The starting design is a nanobody set against a glycolipid-binding protein from Limimaricola, with its three CDR loops and part of its framework lying across the target's strands and adjoining loops. All structures and binding effects described here are inferred by computation, and none has been observed. Residues are numbered sequentially along each chain, not by an antibody scheme.

Target: MTGTTVASVIWHRLDRDGTDRCRMARVEGGWLLVGHARWDEAGEVVALDYALRCDVGWRCTGADVTGFRGERPVAYRIARRDGGFALDGQEAVPGEDLDLGFTPAWMAVPLNRLDLPEARPLEVATARLRAADGGRLVALEHGFCRVRGGLDHAIPGLGRDARLGLHESGFVTEDPGLWHGAVHPGD

Starting nanobody: QVQLVESGGGLVQAGGSLRLSCTASGYISGIYNMAWYRQAPGKERELVAAIQSFGSTLYADSVKGRFTISRDNTKNTVSLQMDSLKPEDTAVYYCNAFVMGRGSSRGEQFWGQGTQVTVSS

Structure prediction before any mutation:
Amino acid sequence: MTGTTVASVIWHRLDRDGTDRCRMARVEGGWLLVGHARWDEAGEVVALDYALRCDVGWRCTGADVTGFRGERPVAYRIARRDGGFALDGQEAVPGEDLDLGFTPAWMAVPLNRLDLPEARPLEVATARLRAADGGRLVALEHGFCRVRGGLDHAIPGLGRDARLGLHESGFVTEDPGLWHGAVHPGD
Amino acid sequence: QVQLVESGGGLVQAGGSLRLSCTASGYISGIYNMAWYRQAPGKERELVAAIQSFGSTLYADSVKGRFTISRDNTKNTVSLQMDSLKPEDTAVYYCNAFVMGRGSSRGEQFWGQGTQVTVSS
């Protein structure tokens, strides 16, 4: 919550009616991404606040996600455990990074941490939050390859390939068919 | 362990205003959001308004533009300003707090006792 904001972003979903607002802040001991996502899903509004916490080296240490799915309040507390992440103290799911699933904000974490040389594919193991059905983490691999004009992104487990647009902060500005984002500098 | 005390209900003429207030007491750690629900006779309890952990608000379509939720964190108080009241707003209004559980718990809801709002024509 406190700290110095270095960037903020407003995303609009392209696949359905929805928005996501996030700020990236330098805080004591690391980095914080704090956001609010709101979208329509299956005839109800989903509105989630999230905080994604990282150490000074951009290693995710955990997240809190809270809000409403329709009229039902929900919360997920996620912490790094034993080479992965645990949701609400449940058994850990392997992953280097936490993929929140409903927001592109999480990608700024590995994109600020990793050295991505042009034309060299890298794989990032994630624990991905599936917020529906009471919430759980599942293992999901992401592929990234920096190219001229963008970042190639693959999710083989979902059959997704795309060329992302990026801002220098690490926020995604373009994910074709899914997100368009406008980034603003912090004060 | 968390207790919620509502106030501000009553009888009001259509077109009038009321302000509901809810104060949380007891051990309060990690309140994620606070909300107002209402239940009219013969109907299911429905969400009216909520204020989320970082200040975002959510309103039922039927009250948008007429009701305003606000939160005073220094007093652990949430308020619902209800303007342009209609007979359809007649219900028992319940304060709700969604609080982070300790350890592995995902969260717990706490409810007030309810306060009656009656809007006469």

The binder's N33, L47, A50, Q52 and L58 gather around target F68. In CDR2, S53 hydrogen-bonds to target D49 and T66, while F54 lies against target V34 and its neighbours. In CDR3, F98 covers target P73 to A75, M100 and G101 meet target R77, and R106 forms a salt bridge with target D88.

The first variant, Q52F+S53R, scores above the starting design. Q52 gives up a hydrogen bond to the backbone of target A47, but the phenylalanine spreads over target H36, A47, D49, G67 and F68. R53 loses the serine's hydrogen bonds and only grazes target D49. Broader aromatic packing is a plausible source of the gain, though the edits are not tested apart. Both are carried forward.

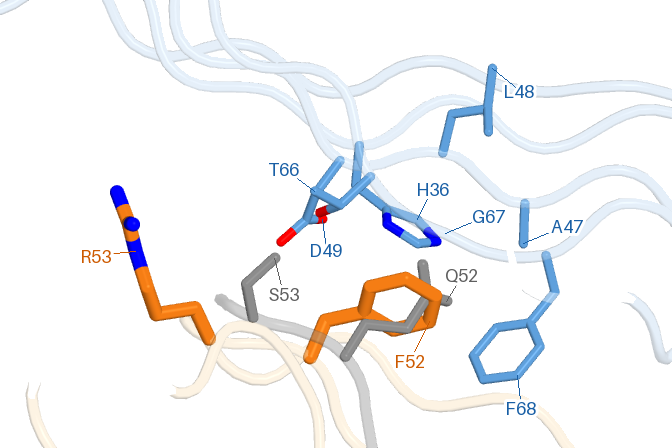
Q52F+S53R beside target H36, A47, D49 and F68, with old side chains in gray, new ones in orange and target residues in blue. The close-ups each come from a single predicted structure, whose polar contacts are dashed; the description keeps to bonds found in a majority of the models.

N33H+S105L is predicted to weaken binding greatly. H33 keeps the asparagine's contact with target F68, adds target T66 and hydrogen-bonds to target D49. L105, however, has no lasting contact where the serine touched target D88. The pose shifts, and the binder's Y32 loses a hydrogen bond to target R77.

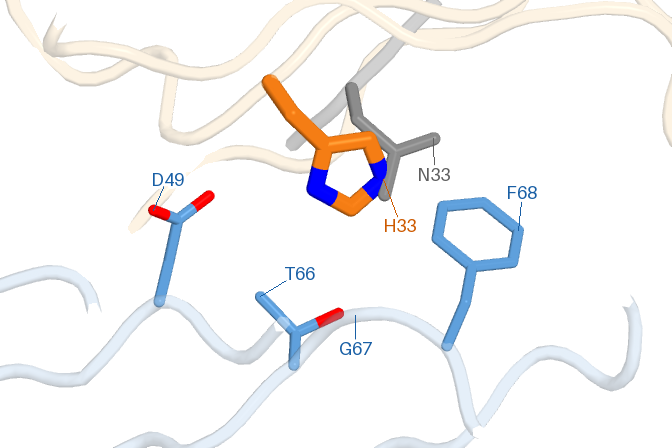
N33H near target D49, T66, G67 and F68.

With T57I+S105A, predicted affinity decreases sharply. Before the edits, the backbone of T57 hydrogen-bonds to target R38 and S105 rests against target D88. Both edits remove a hydroxyl, but the variant cannot be placed reliably, so the cause remains open.

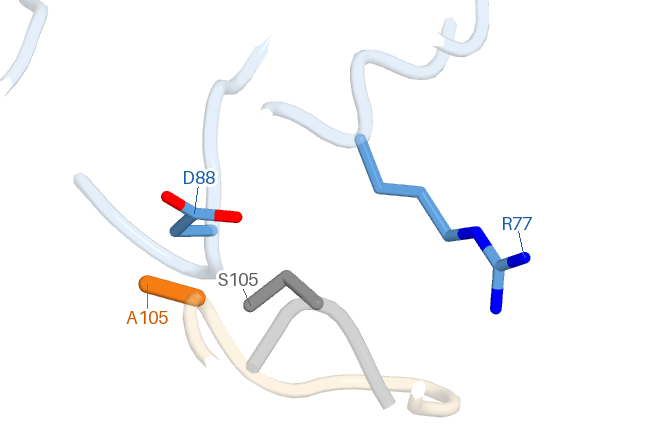
S105A, laid onto the earlier pose, near target R77 and D88.

S105L alone also scores far below the best design so far, and its binding mode is uncertain. This edit is thus enough to do serious harm without N33H. A small polar side chain may suit the spot beside the charged target D88 better than a hydrophobic one.

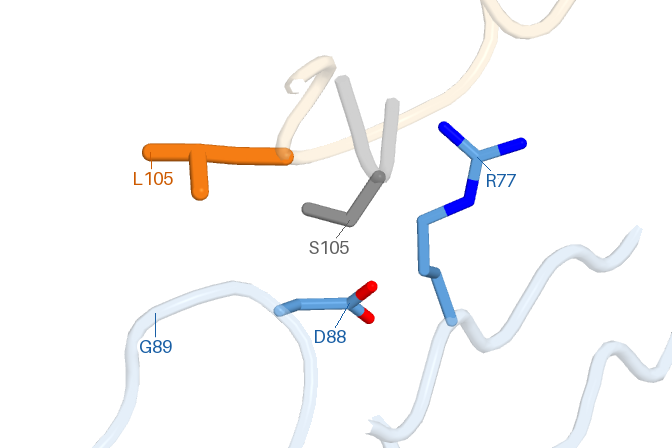
S105L near target R77, D88 and G89.

G107P is predicted to be strongly deleterious. The glycine only brushes target A75, and the proline variant has no dependable pose. Proline restricts the backbone and removes its amide hydrogen, either of which could disturb CDR3.

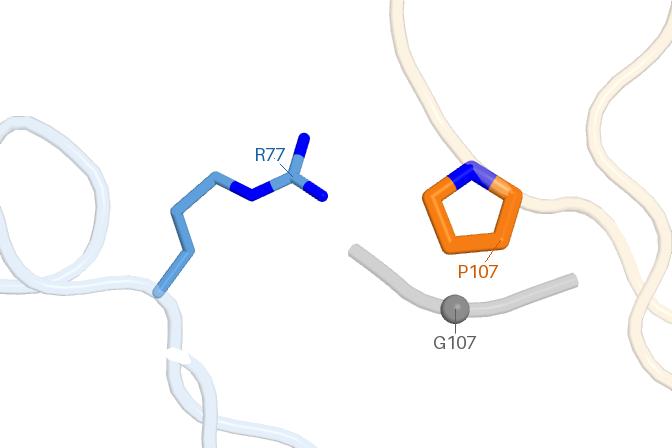
G107P, laid onto the earlier pose, near target R77.

Predicted affinity decreases steeply for F98I+G107K. The pair removes the ring that covers target P73 and A75 and puts a long, charged side chain where glycine had none. No clear placement emerges, and the two effects cannot be separated.

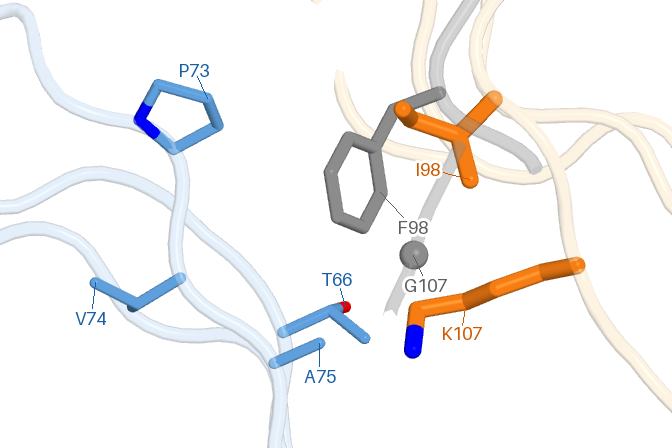
F98I+G107K, laid onto the earlier pose, near target T66, P73, V74 and A75.

N33H+G103R is predicted to boost binding. H33 lies against target F68 as the asparagine did, and R103 finds no steady partner where the glycine skimmed target R77. The binder's F52 also loses touch with target A47, so the contacts do not explain the gain. Both edits join the best design so far.

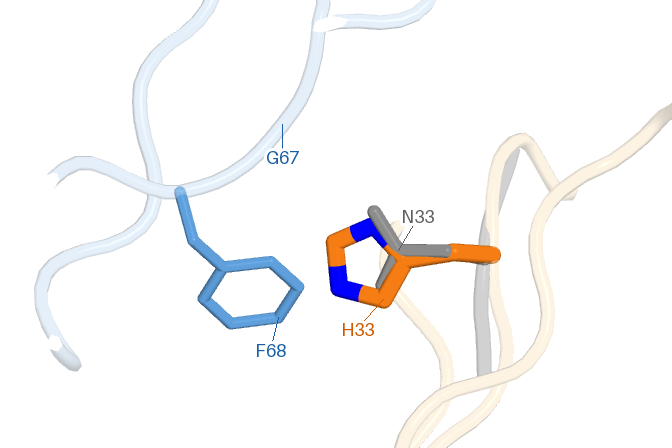
N33H beside target G67 and F68.

G101E scores below that design. An acid near target R77 might seem attractive, but the glutamate only keeps the backbone hydrogen bond that glycine already makes, and no salt bridge forms. Elsewhere, the binder's F52 regains target A47 and F54 loses target M1. The edit may add charge and stiffen the loop without a compensating interaction.

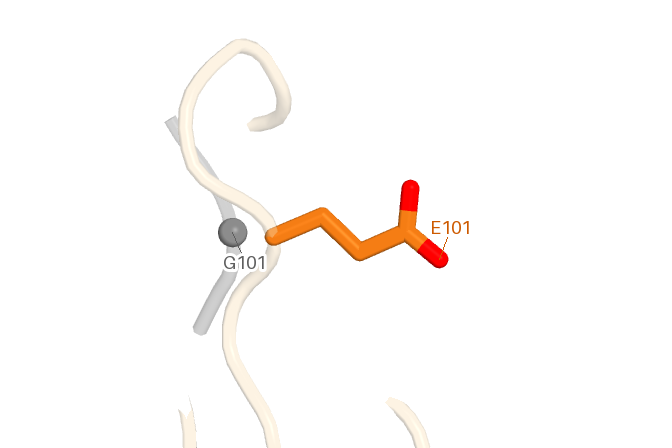
G101E, with no target residue close enough to be drawn.

F54V is predicted to diminish binding severely. The phenylalanine lies against target M1 and V34, whereas the valine variant settles into no reliable pose. A short, branched side chain probably cannot cover the same surface.

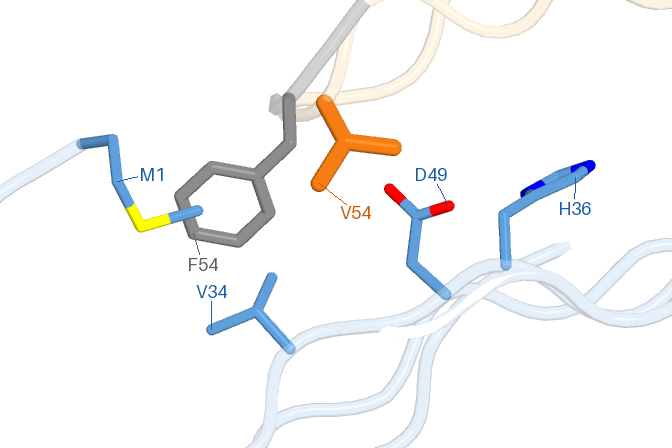
F54V near target M1, V34, H36 and D49.

F54L+L58W likewise scores far below the best design so far, with an uncertain pose. It removes the ring at binder position 54 and enlarges L58, which sits against target A47 and F68. The result fits a need for that ring, although crowding by tryptophan could also be responsible.

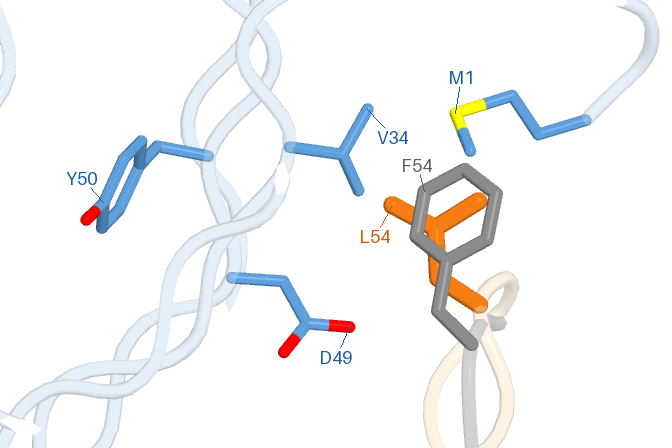
F54L near target M1, V34, D49 and Y50.

For L58K+F98W, predicted affinity decreases greatly. K58 still touches target F68, loses target A47 and hydrogen-bonds to the backbone of target V45 and G70. W98 meets target T66, A75 and R77 but leaves target P73. The pose shifts, and the binder's L47 loses its backbone hydrogen bond to target E71. The new contacts apparently do not make up for the disturbed fit.

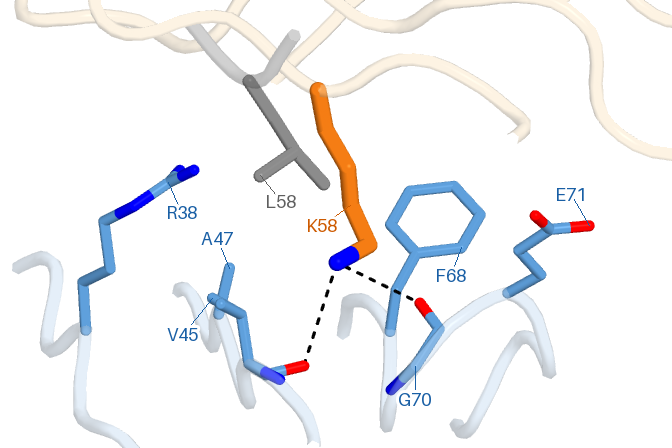
L58K near target R38, V45, A47, F68 and G70.

G107F is predicted to weaken binding substantially. Where glycine hardly reaches target A75, the ring touches target D64, T66, A75, Y76 and R77. Yet the binder's M100 loses target A75, and G101 loses its backbone hydrogen bond to target R77. The ring seems to win its contacts by displacing the rest of CDR3.

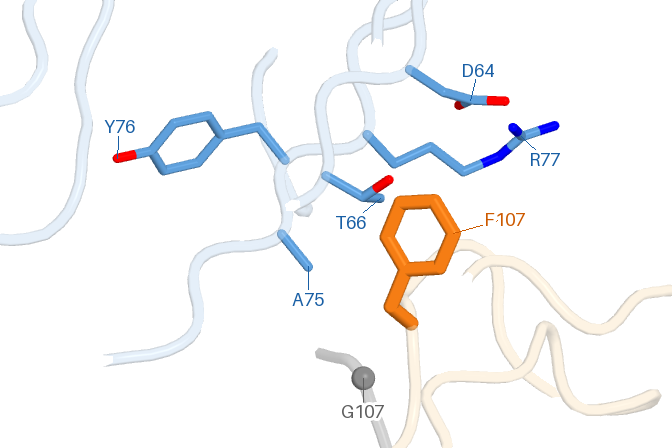
G107F among target D64, T66, A75, Y76 and R77.

The smaller substitution G107T also scores far below the best design so far. It leaves no trustworthy pose from which to read contacts. Even a modest branched side chain may be too much for this part of the loop, near target A75.

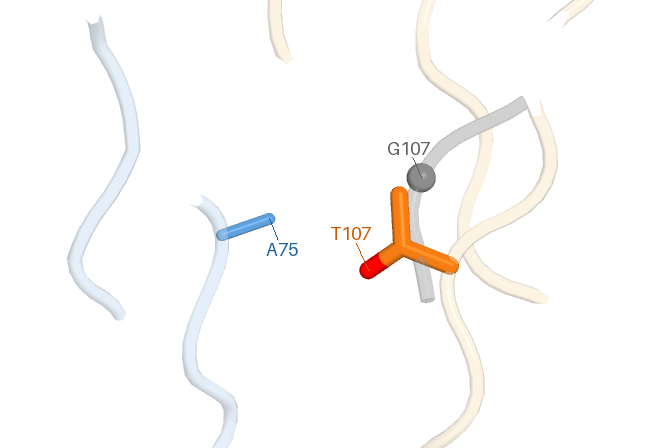
G107T beside target A75.

F98M+M100D is predicted to be highly deleterious, and the variant's placement is unresolved. Before the edits, F98 covers target P73 and A75, and M100 lies along target A75 and R77. Aspartate could in principle pair with that arginine, but thinning the hydrophobic cover over target A75 may cost more.

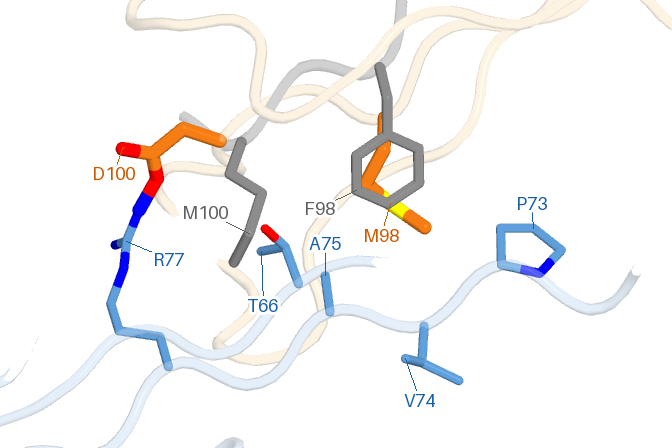
F98M+M100D near target T66, P73, V74, A75 and R77.

With R53Y, predicted affinity increases greatly. The arginine scarcely meets target D49, whereas the tyrosine lies against target R23 and V34, hydrogen-bonds to R23 and makes a backbone hydrogen bond to D49. An uncharged ring with a polar tip plausibly suits this mixed surface better than a positive charge next to target R23. The pose shifts, bringing the binder's S29 to target T2 and Y32 to target D49 and A51, while F54 leaves target M1. The edit is carried forward.

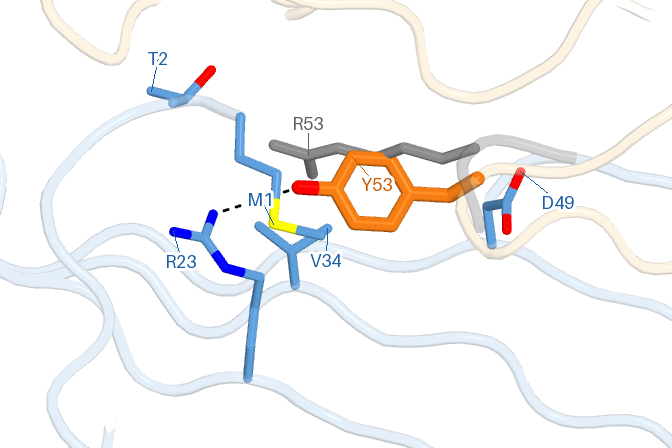
R53Y, with the old binder laid onto the new pose, near target M1, T2, R23, V34 and D49.

L58V is predicted to diminish binding markedly. Leucine sits firmly against target F68, but the shorter valine only skims it, along with target R38, A47 and G70. The binder's Y53 also loses its hydrogen bond to target R23. Leucine's reach appears to help seat the whole of CDR2.

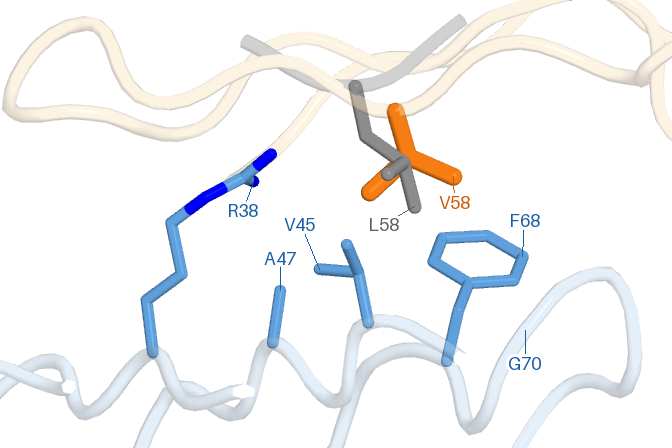
L58V near target R38, V45, A47, F68 and G70.

G107A is predicted to strengthen binding. In the shifted pose, the backbone of G107 hydrogen-bonds to target D64 and R77. Alanine preserves these bonds and adds a methyl group against target D64. Elsewhere, the binder's H33 gains a backbone hydrogen bond to target D49, and S56 bonds to target R38. A methyl probably fits where larger groups disrupt the loop, although those were tried only in the earlier pose. The edit is kept.

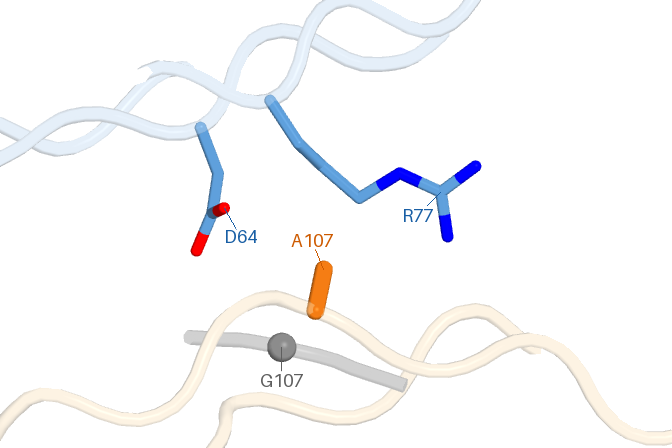
G107A beside target D64 and R77.

This variant is the best overall. It differs from the start by N33H+Q52F+S53Y+G103R+G107A, scores far above it and has a confidently predicted interface.

Final nanobody: QVQLVESGGGLVQAGGSLRLSCTASGYISGIYHMAWYRQAPGKERELVAAIFYFGSTLYADSVKGRFTISRDNTKNTVSLQMDSLKPEDTAVYYCNAFVMGRRSSRAEQFWGQGTQVTVSS

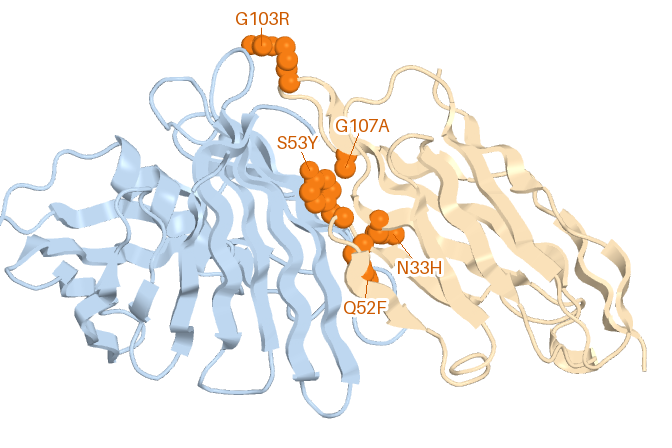
The final complex, with the target in pale blue, the binder in pale orange and the side chains that differ from the start as orange spheres.

Against this target, the predictions favor a close-fitting, largely hydrophobic collar around target F68, supplied by the binder's H33, Y37, L47, A50, F52 and L58, with leucine preferred at 58. They also favor an aromatic run in CDR2: F52 over target H36, A47 and D49, Y53 at target R23 and V34, and F54 against target R21, R23, G35 and H36. Hydrogen bonds from the binder's S56 and T57 to target R38 border this patch.

In CDR3, the favored designs keep F98 over target T66 and A75, methionine at 100, glycine at 101, serine at 105 and the salt bridge from R106 to target D88. Binder position 107 does best with alanine, its backbone bonded to target D64 and R77. The predictions argue against valine at 54 or 58, leucine at 105, and proline, branched or bulky side chains at 107. Neither acid introduced into CDR3 near target R77 appears in an improved design, and added contacts seem to help little when they unseat existing ones.